User: How does a small helical binder cover a site that mixes greasy side chains with lysines and exposed backbone? The target is the probable septum site-determining protein MinC from an unclassified Clostridium.

Target: MRRAVKKETAKDETKEVKELGLHGIKKSFNKEIATSKTKFYKGSLRSGQKIEFEGSLVILGDVNAGAEVLAEDNVVVLGNLRGMAHAGAKGNKEAIIAAASIESAQVRIADIVKEIEKESDSEEIAKYAYVNKEGEIILTQ

Starting binder, 69 residues: EEEEEEEIIELLASSPGPGAQVLRVLLSFLLQLEEEIDDPDEEEEEDVDLREVRPVLYQFIYKIAKALQ

Structure prediction before any mutation:
Amino acid sequence: MRRAVKKETAKDETKEVKELGLHGIKKSFNKEIATSKTKFYKGSLRSGQKIEFEGSLVILGDVNAGAEVLAEDNVVVLGNLRGMAHAGAKGNKEAIIAAASIESAQVRIADIVKEIEKESDSEEIAKYAYVNKEGEIILTQ
Amino acid sequence: EEEEEEEIIELLASSPGPGAQVLRVLLSFLLQLEEEIDDPDEEEEEDVDLREVRPVLYQFIYKIAKALQ
């Protein structure tokens, strides 16, 4: 009986997020978007470590050089991204990568790869990456 | 005061463009986080305190929203 678990998601639409007060848009988001699961990971990843998830990944920490994160959908690093991040791993070009700072890193979205070399004297810090209509990864602050 | 920030964030998230898309993704994560806090105990076998995630994620949402203004 696999269906018993699904019927309980309906009650979530009546729960409110009172602390933030984002009433209409949050409920609309939750109902409209097919629920791709999100994994929250607390910690930094070091060289040789890799996390994969069939959904979206949120890392509360840094992704250091030599570390890898891979998700079928979105990747968010709430710290510095210095390693490799791969969003949209099964071909979703609508996936995004975001980080508090995208530094010297490799970003991949779907099958598109971009190497980022951040000079030490850069005044701009990229915060997210996406694929534009020309199929190129764009970095934006 | 706080209501104004929330209204701005919602307006920006409804806009076209990749920045708005990022904001919508982050807001969806915030919603999923709240659902996991309200329905604990399933996949939390680690030390992750999801209540610690909320303020960090919100601050990041705020920073993205300010950059989009």

Expert: It has to bury nonpolar surface without leaving polar groups short of partners, here across a target helix and neighboring strands. All structures and binding effects are computed estimates, untested by experiment.

User: Each candidate is made from the best design so far, the parent. What would you expect Q32W to do to binding?

Expert: Probably weaken it. Binder Q32, in helix 2, hydrogen-bonds to target T38, including its backbone. Tryptophan instead lies against target F40, while the binder shifts and its L33 loses F40. The large ring may crowd its neighbor.

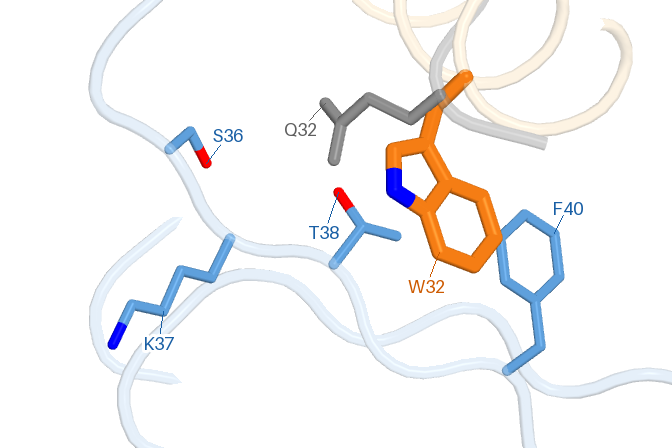
Q32W near target T38 and F40, with the old side chain gray, the new one orange and target residues blue. Each close-up shows one of several predicted models, with close polar atoms joined by dashes; only those that persist from model to model count as bonds in the text.

User: Does L26I leave predicted binding intact?

Expert: No, the prediction worsens. In helix 2, leucine rests on target V76, whereas isoleucine only grazes V76 and A98. Binder I64 also loses target K127. Branching nearer the backbone seems to fit less well here.

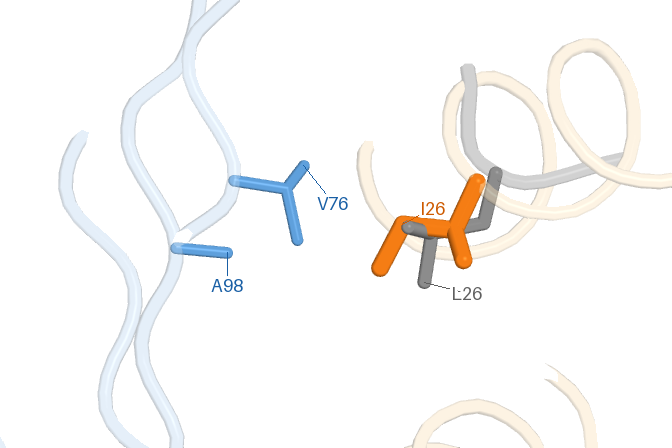
L26I beside target V76 and A98.

User: Is binding predicted to be better after L27Y, or not?

Expert: Not better, but worse. This helix 2 leucine contacts target I25 and F29; tyrosine keeps only F29. The binder moves, losing contacts that include its E10 with target I25. The ring may fit the target helix poorly.

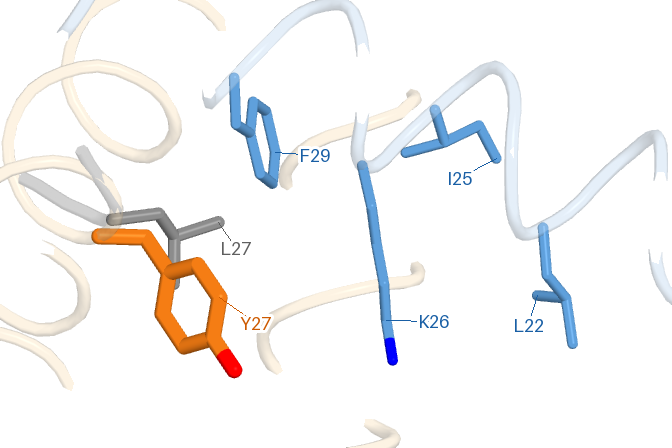
L27Y with target I25 and F29.

User: Do L31F and Q32F together strengthen or weaken the modeled complex?

Expert: Neither, so the parent stays. In helix 2, position 31 keeps target K26 and trades F29 for L22. Position 32 swaps its hydrogen bonds for packing against target T38 and F40. Those bonds appear replaceable, at least in this pairing.

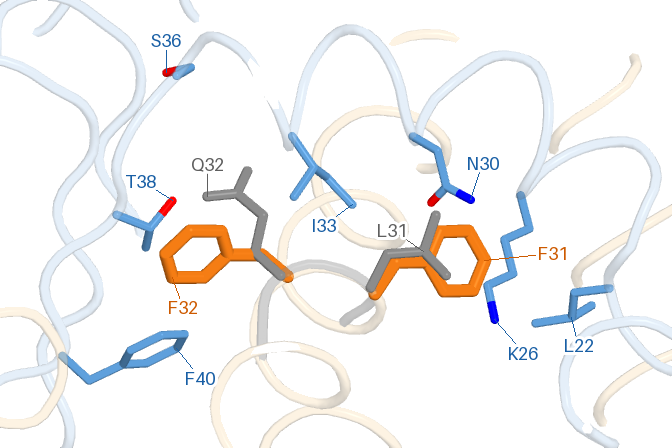
L31F and Q32F with target L22, K26, T38 and F40.

User: How does the candidate with R24L and L30A compare with the parent in predicted affinity?

Expert: It falls short. Both sit in helix 2, where position 24 still touches target F29 and position 30 has no steady partner before or after. The binder shifts, gaining a salt bridge from its E35 to target K26 but losing several contacts. Neither change can be singled out.

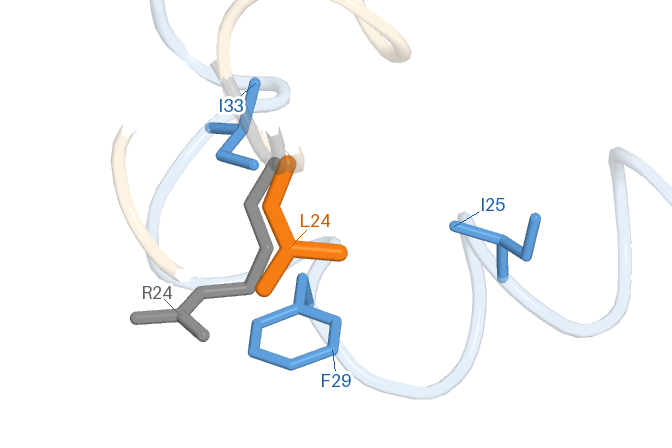
R24L near target I25, F29 and I33.

User: Would a candidate with V25M and L68R outcompete the parent?

Expert: No, it is predicted to lose badly, with no reliable binding arrangement. In the parent, V25 of helix 2 sits against target N74 and I96, while L68 of helix 3 brushes target Y128. Methionine's length or arginine's charge could be responsible.

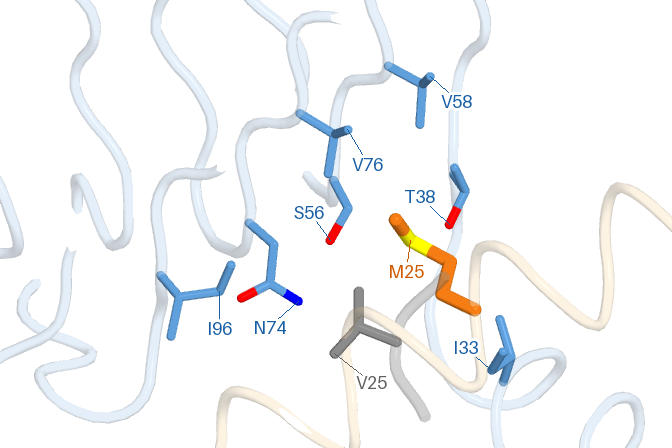
V25M among target I33, N74 and I96.

User: What would you expect from Y58R?

Expert: Probably no real effect on binding. Neither side chain at this helix 3 position steadily contacts the target, which may be why the added charge is tolerated. The parent stays.

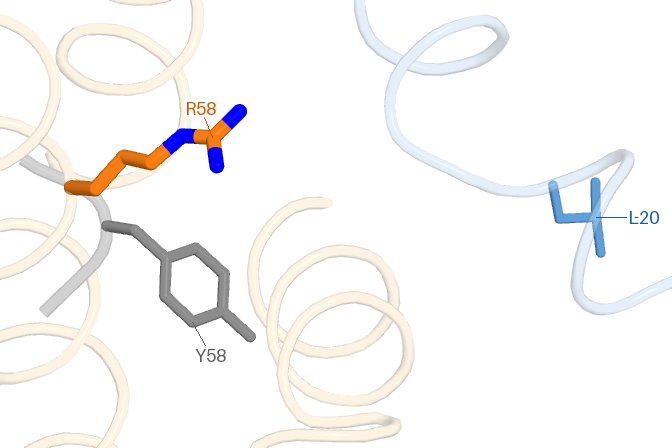
Y58R with target L20.

User: Does binding survive L27D and L33M intact?

Expert: No, it is predicted to suffer. In helix 2, methionine keeps leucine's contact with target F40, but aspartate gives up target I25 and F29 and merely skims N30. The binder shifts. Charge beside a greasy patch is the likelier cause, though the changes are not separated.

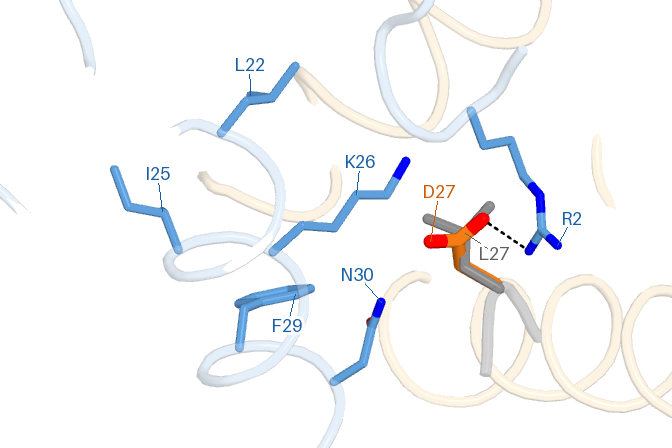
L27D near target I25, F29 and N30.

User: Is modeled binding better after P18S?

Expert: No, it is worse. Serine, like proline, touches target Y130 from helix 2, but the binder repositions and its E10 loses target I25. Proline's rigidity may help set the helix in place.

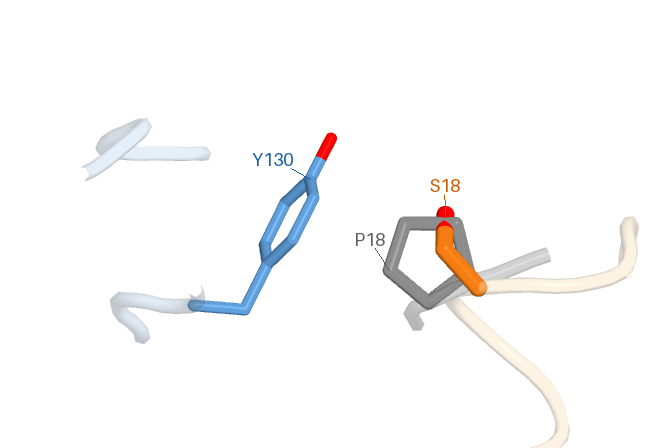
P18S beside target Y130, with the parent overlaid on the candidate.

User: Does D38N strengthen or weaken the complex?

Expert: Neither, by prediction, and it is not kept. This helix 2 position has no lasting target contact either way, so its charge seems to matter little.

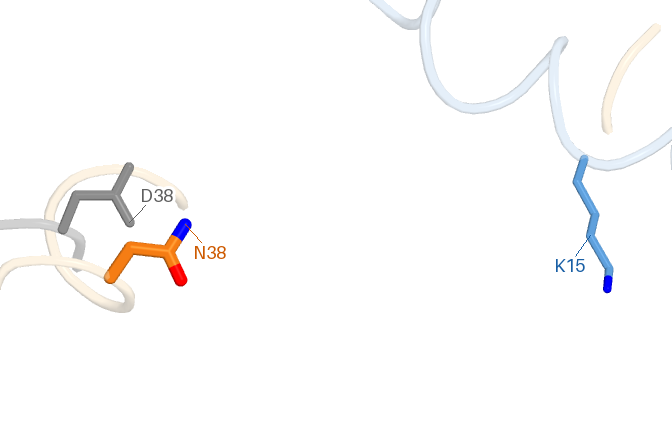
D38N with target K15.

User: How does predicted affinity with F60M and L68I compare with the parent's?

Expert: It is lower. In helix 3, methionine reaches the same target residues as phenylalanine: V76, L78, A98, A99 and A100. Position 68 loses its faint touch on target Y128. The binder shifts, and its I64 loses target K127. A rigid ring may brace this patch better, but L68I could contribute.

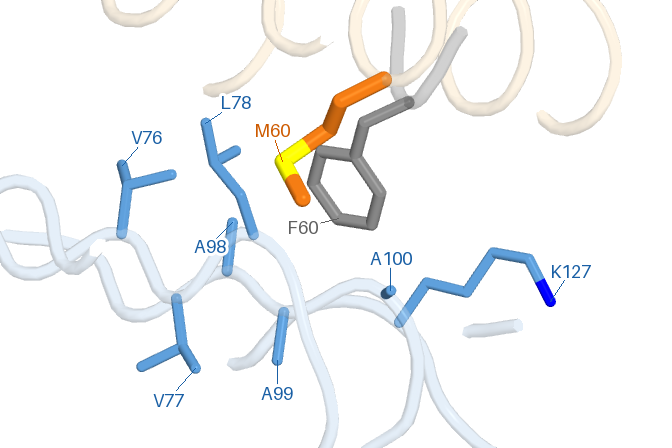
F60M against target V76, L78 and A98 to A100.

User: Would R24K outcompete the parent?

Expert: No, it would plausibly lose. Lysine keeps the helix 2 contact with target F29 and adds a salt bridge to target E32. Yet, as in the R24L candidate, the binder shifts, its E10 loses target I25, and its Q21 loses a hydrogen bond to target E94. Arginine's shape may matter beyond its charge.

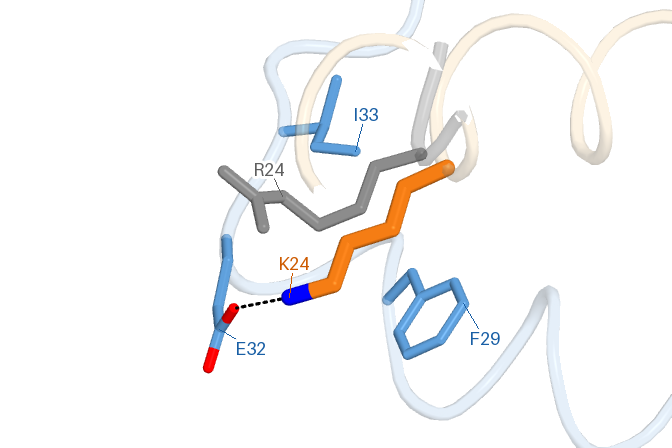
R24K near target F29 and E32.

User: What would you expect F29Q to do?

Expert: Probably weaken binding greatly; no dependable pose emerges. The binder's F29, in helix 2, nestles against target T38, S56, V58 and V76. A polar amide presumably cannot replace the ring on this largely nonpolar surface.

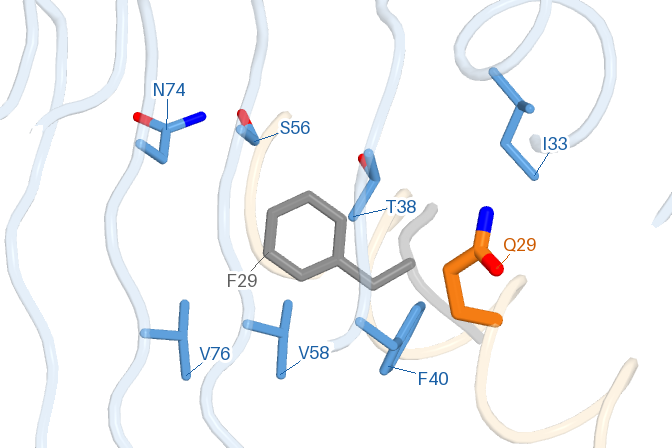
Binder F29Q among target T38, S56, V58 and V76.

User: Does V25I leave binding intact?

Expert: Yes, and it is predicted to improve it, so this becomes the parent. Isoleucine keeps target N74 and I96 and also reaches I33, suggesting that one extra carbon fills spare room beside helix 2. Binder A13 gains target F29 and binder R24 pairs with target E32, although binder Q21 loses its hydrogen bond.

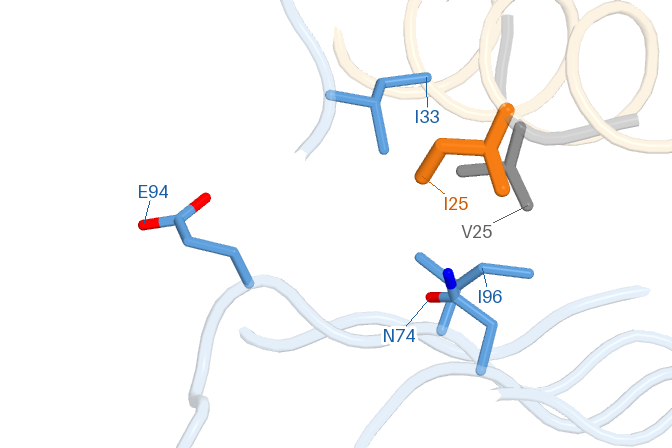
Binder V25I with target I33, N74 and I96.

User: Is binding better after S28Y and V53W, or not?

Expert: It is predicted to be far worse. In helix 2, position 28 moves from target N30 to A34. In helix 3, valine only grazes target F40, L60 and L78, while tryptophan presses on L60, G61 and L78. The binder shifts, and its L50 and V56 lose target F40 and L60, respectively. Either ring may be too bulky.

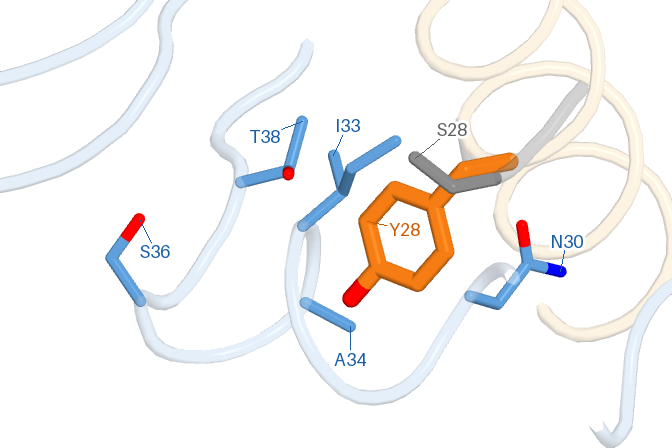
S28Y near target N30 and A34.

User: Does A67R strengthen or weaken the modeled complex?

Expert: Neither, so the parent is retained. Alanine in helix 3 hardly reaches target Q141, whereas arginine hydrogen-bonds to its backbone. Binder F60 and I64 gain target A126, but contacts with target F40 and K127 are lost, so the effects may cancel.

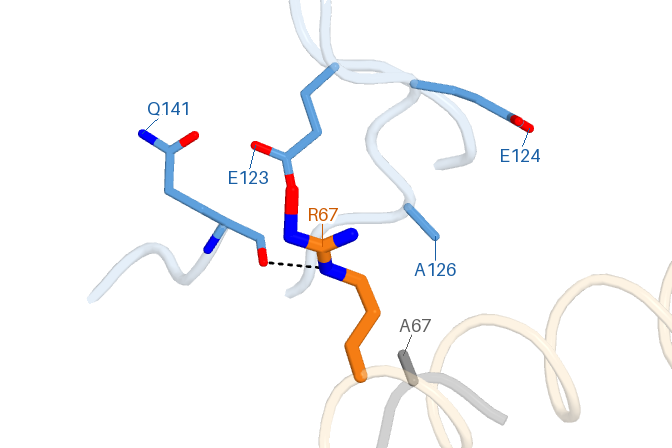
A67R near target A126 and Q141.

User: How does the candidate with E52D and V53I compare in predicted affinity?

Expert: It outperforms the parent, and both helix 3 changes are kept. Aspartate preserves the salt bridge to target K42 and now packs against it too. Isoleucine turns valine's glancing contacts with target F40 and L60 into steady ones. Binder I9 and L27 gain target L22, while R24 loses its salt bridge. A snugger fit is plausible, but neither change alone can take the credit.

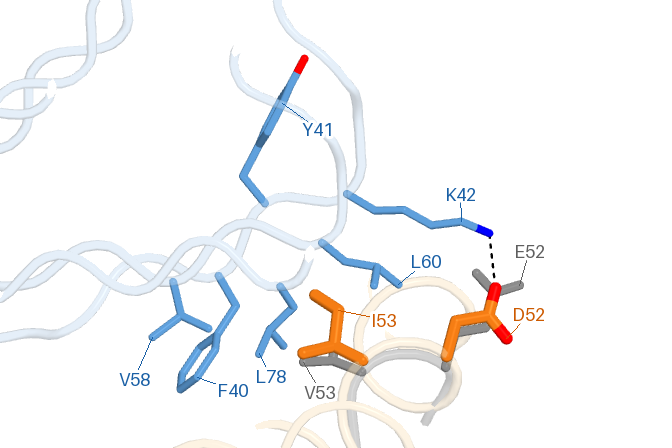
E52D and V53I with target F40, K42 and L60.

User: Which design is best overall?

Expert: The one carrying V25I, E52D and V53I. It is predicted to bind far better than the start, with a confidently modeled interface.

Final binder: EEEEEEEIIELLASSPGPGAQVLRILLSFLLQLEEEIDDPDEEEEEDVDLRDIRPVLYQFIYKIAKALQ

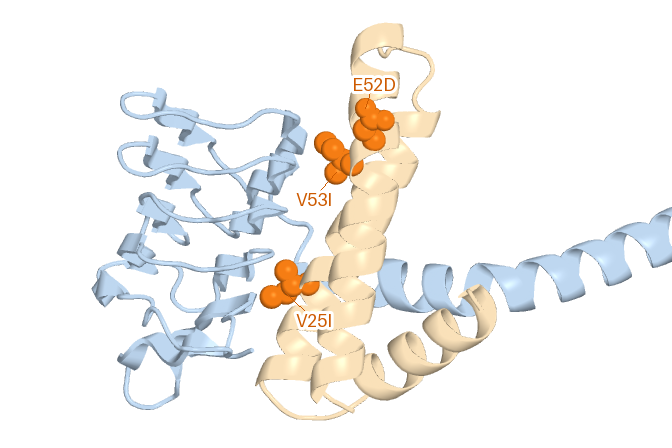
The final complex, with the target pale blue, the binder pale orange and side chains that differ from the start as orange spheres.

User: What does this target want from a binder?

Expert: The predictions favor closely fitted nonpolar side chains. In binder helix 2, that means phenylalanine at 29 against target V58 and V76, isoleucine at 25 between target I33 and I96, and leucines at 26 and 27. Binder P18 and R24 are worth keeping, and position 32 suits glutamine or, alongside L31F, phenylalanine.

In helix 3, they favor aspartate at 52 by target K42 together with isoleucine at 53 against target F40 and L60. Phenylalanine at 60, over target L78 and A98 to A100, also looks preferable, on evidence from a paired change. Binder positions 38, 58 and 67 tolerate the changes tried.

They disfavor polar replacements at binder 27 and 29, tryptophan at 32, and the combination of large rings at 28 and 53. An added salt bridge or hydrogen bond is no guarantee of stronger predicted binding, especially when established packing is lost.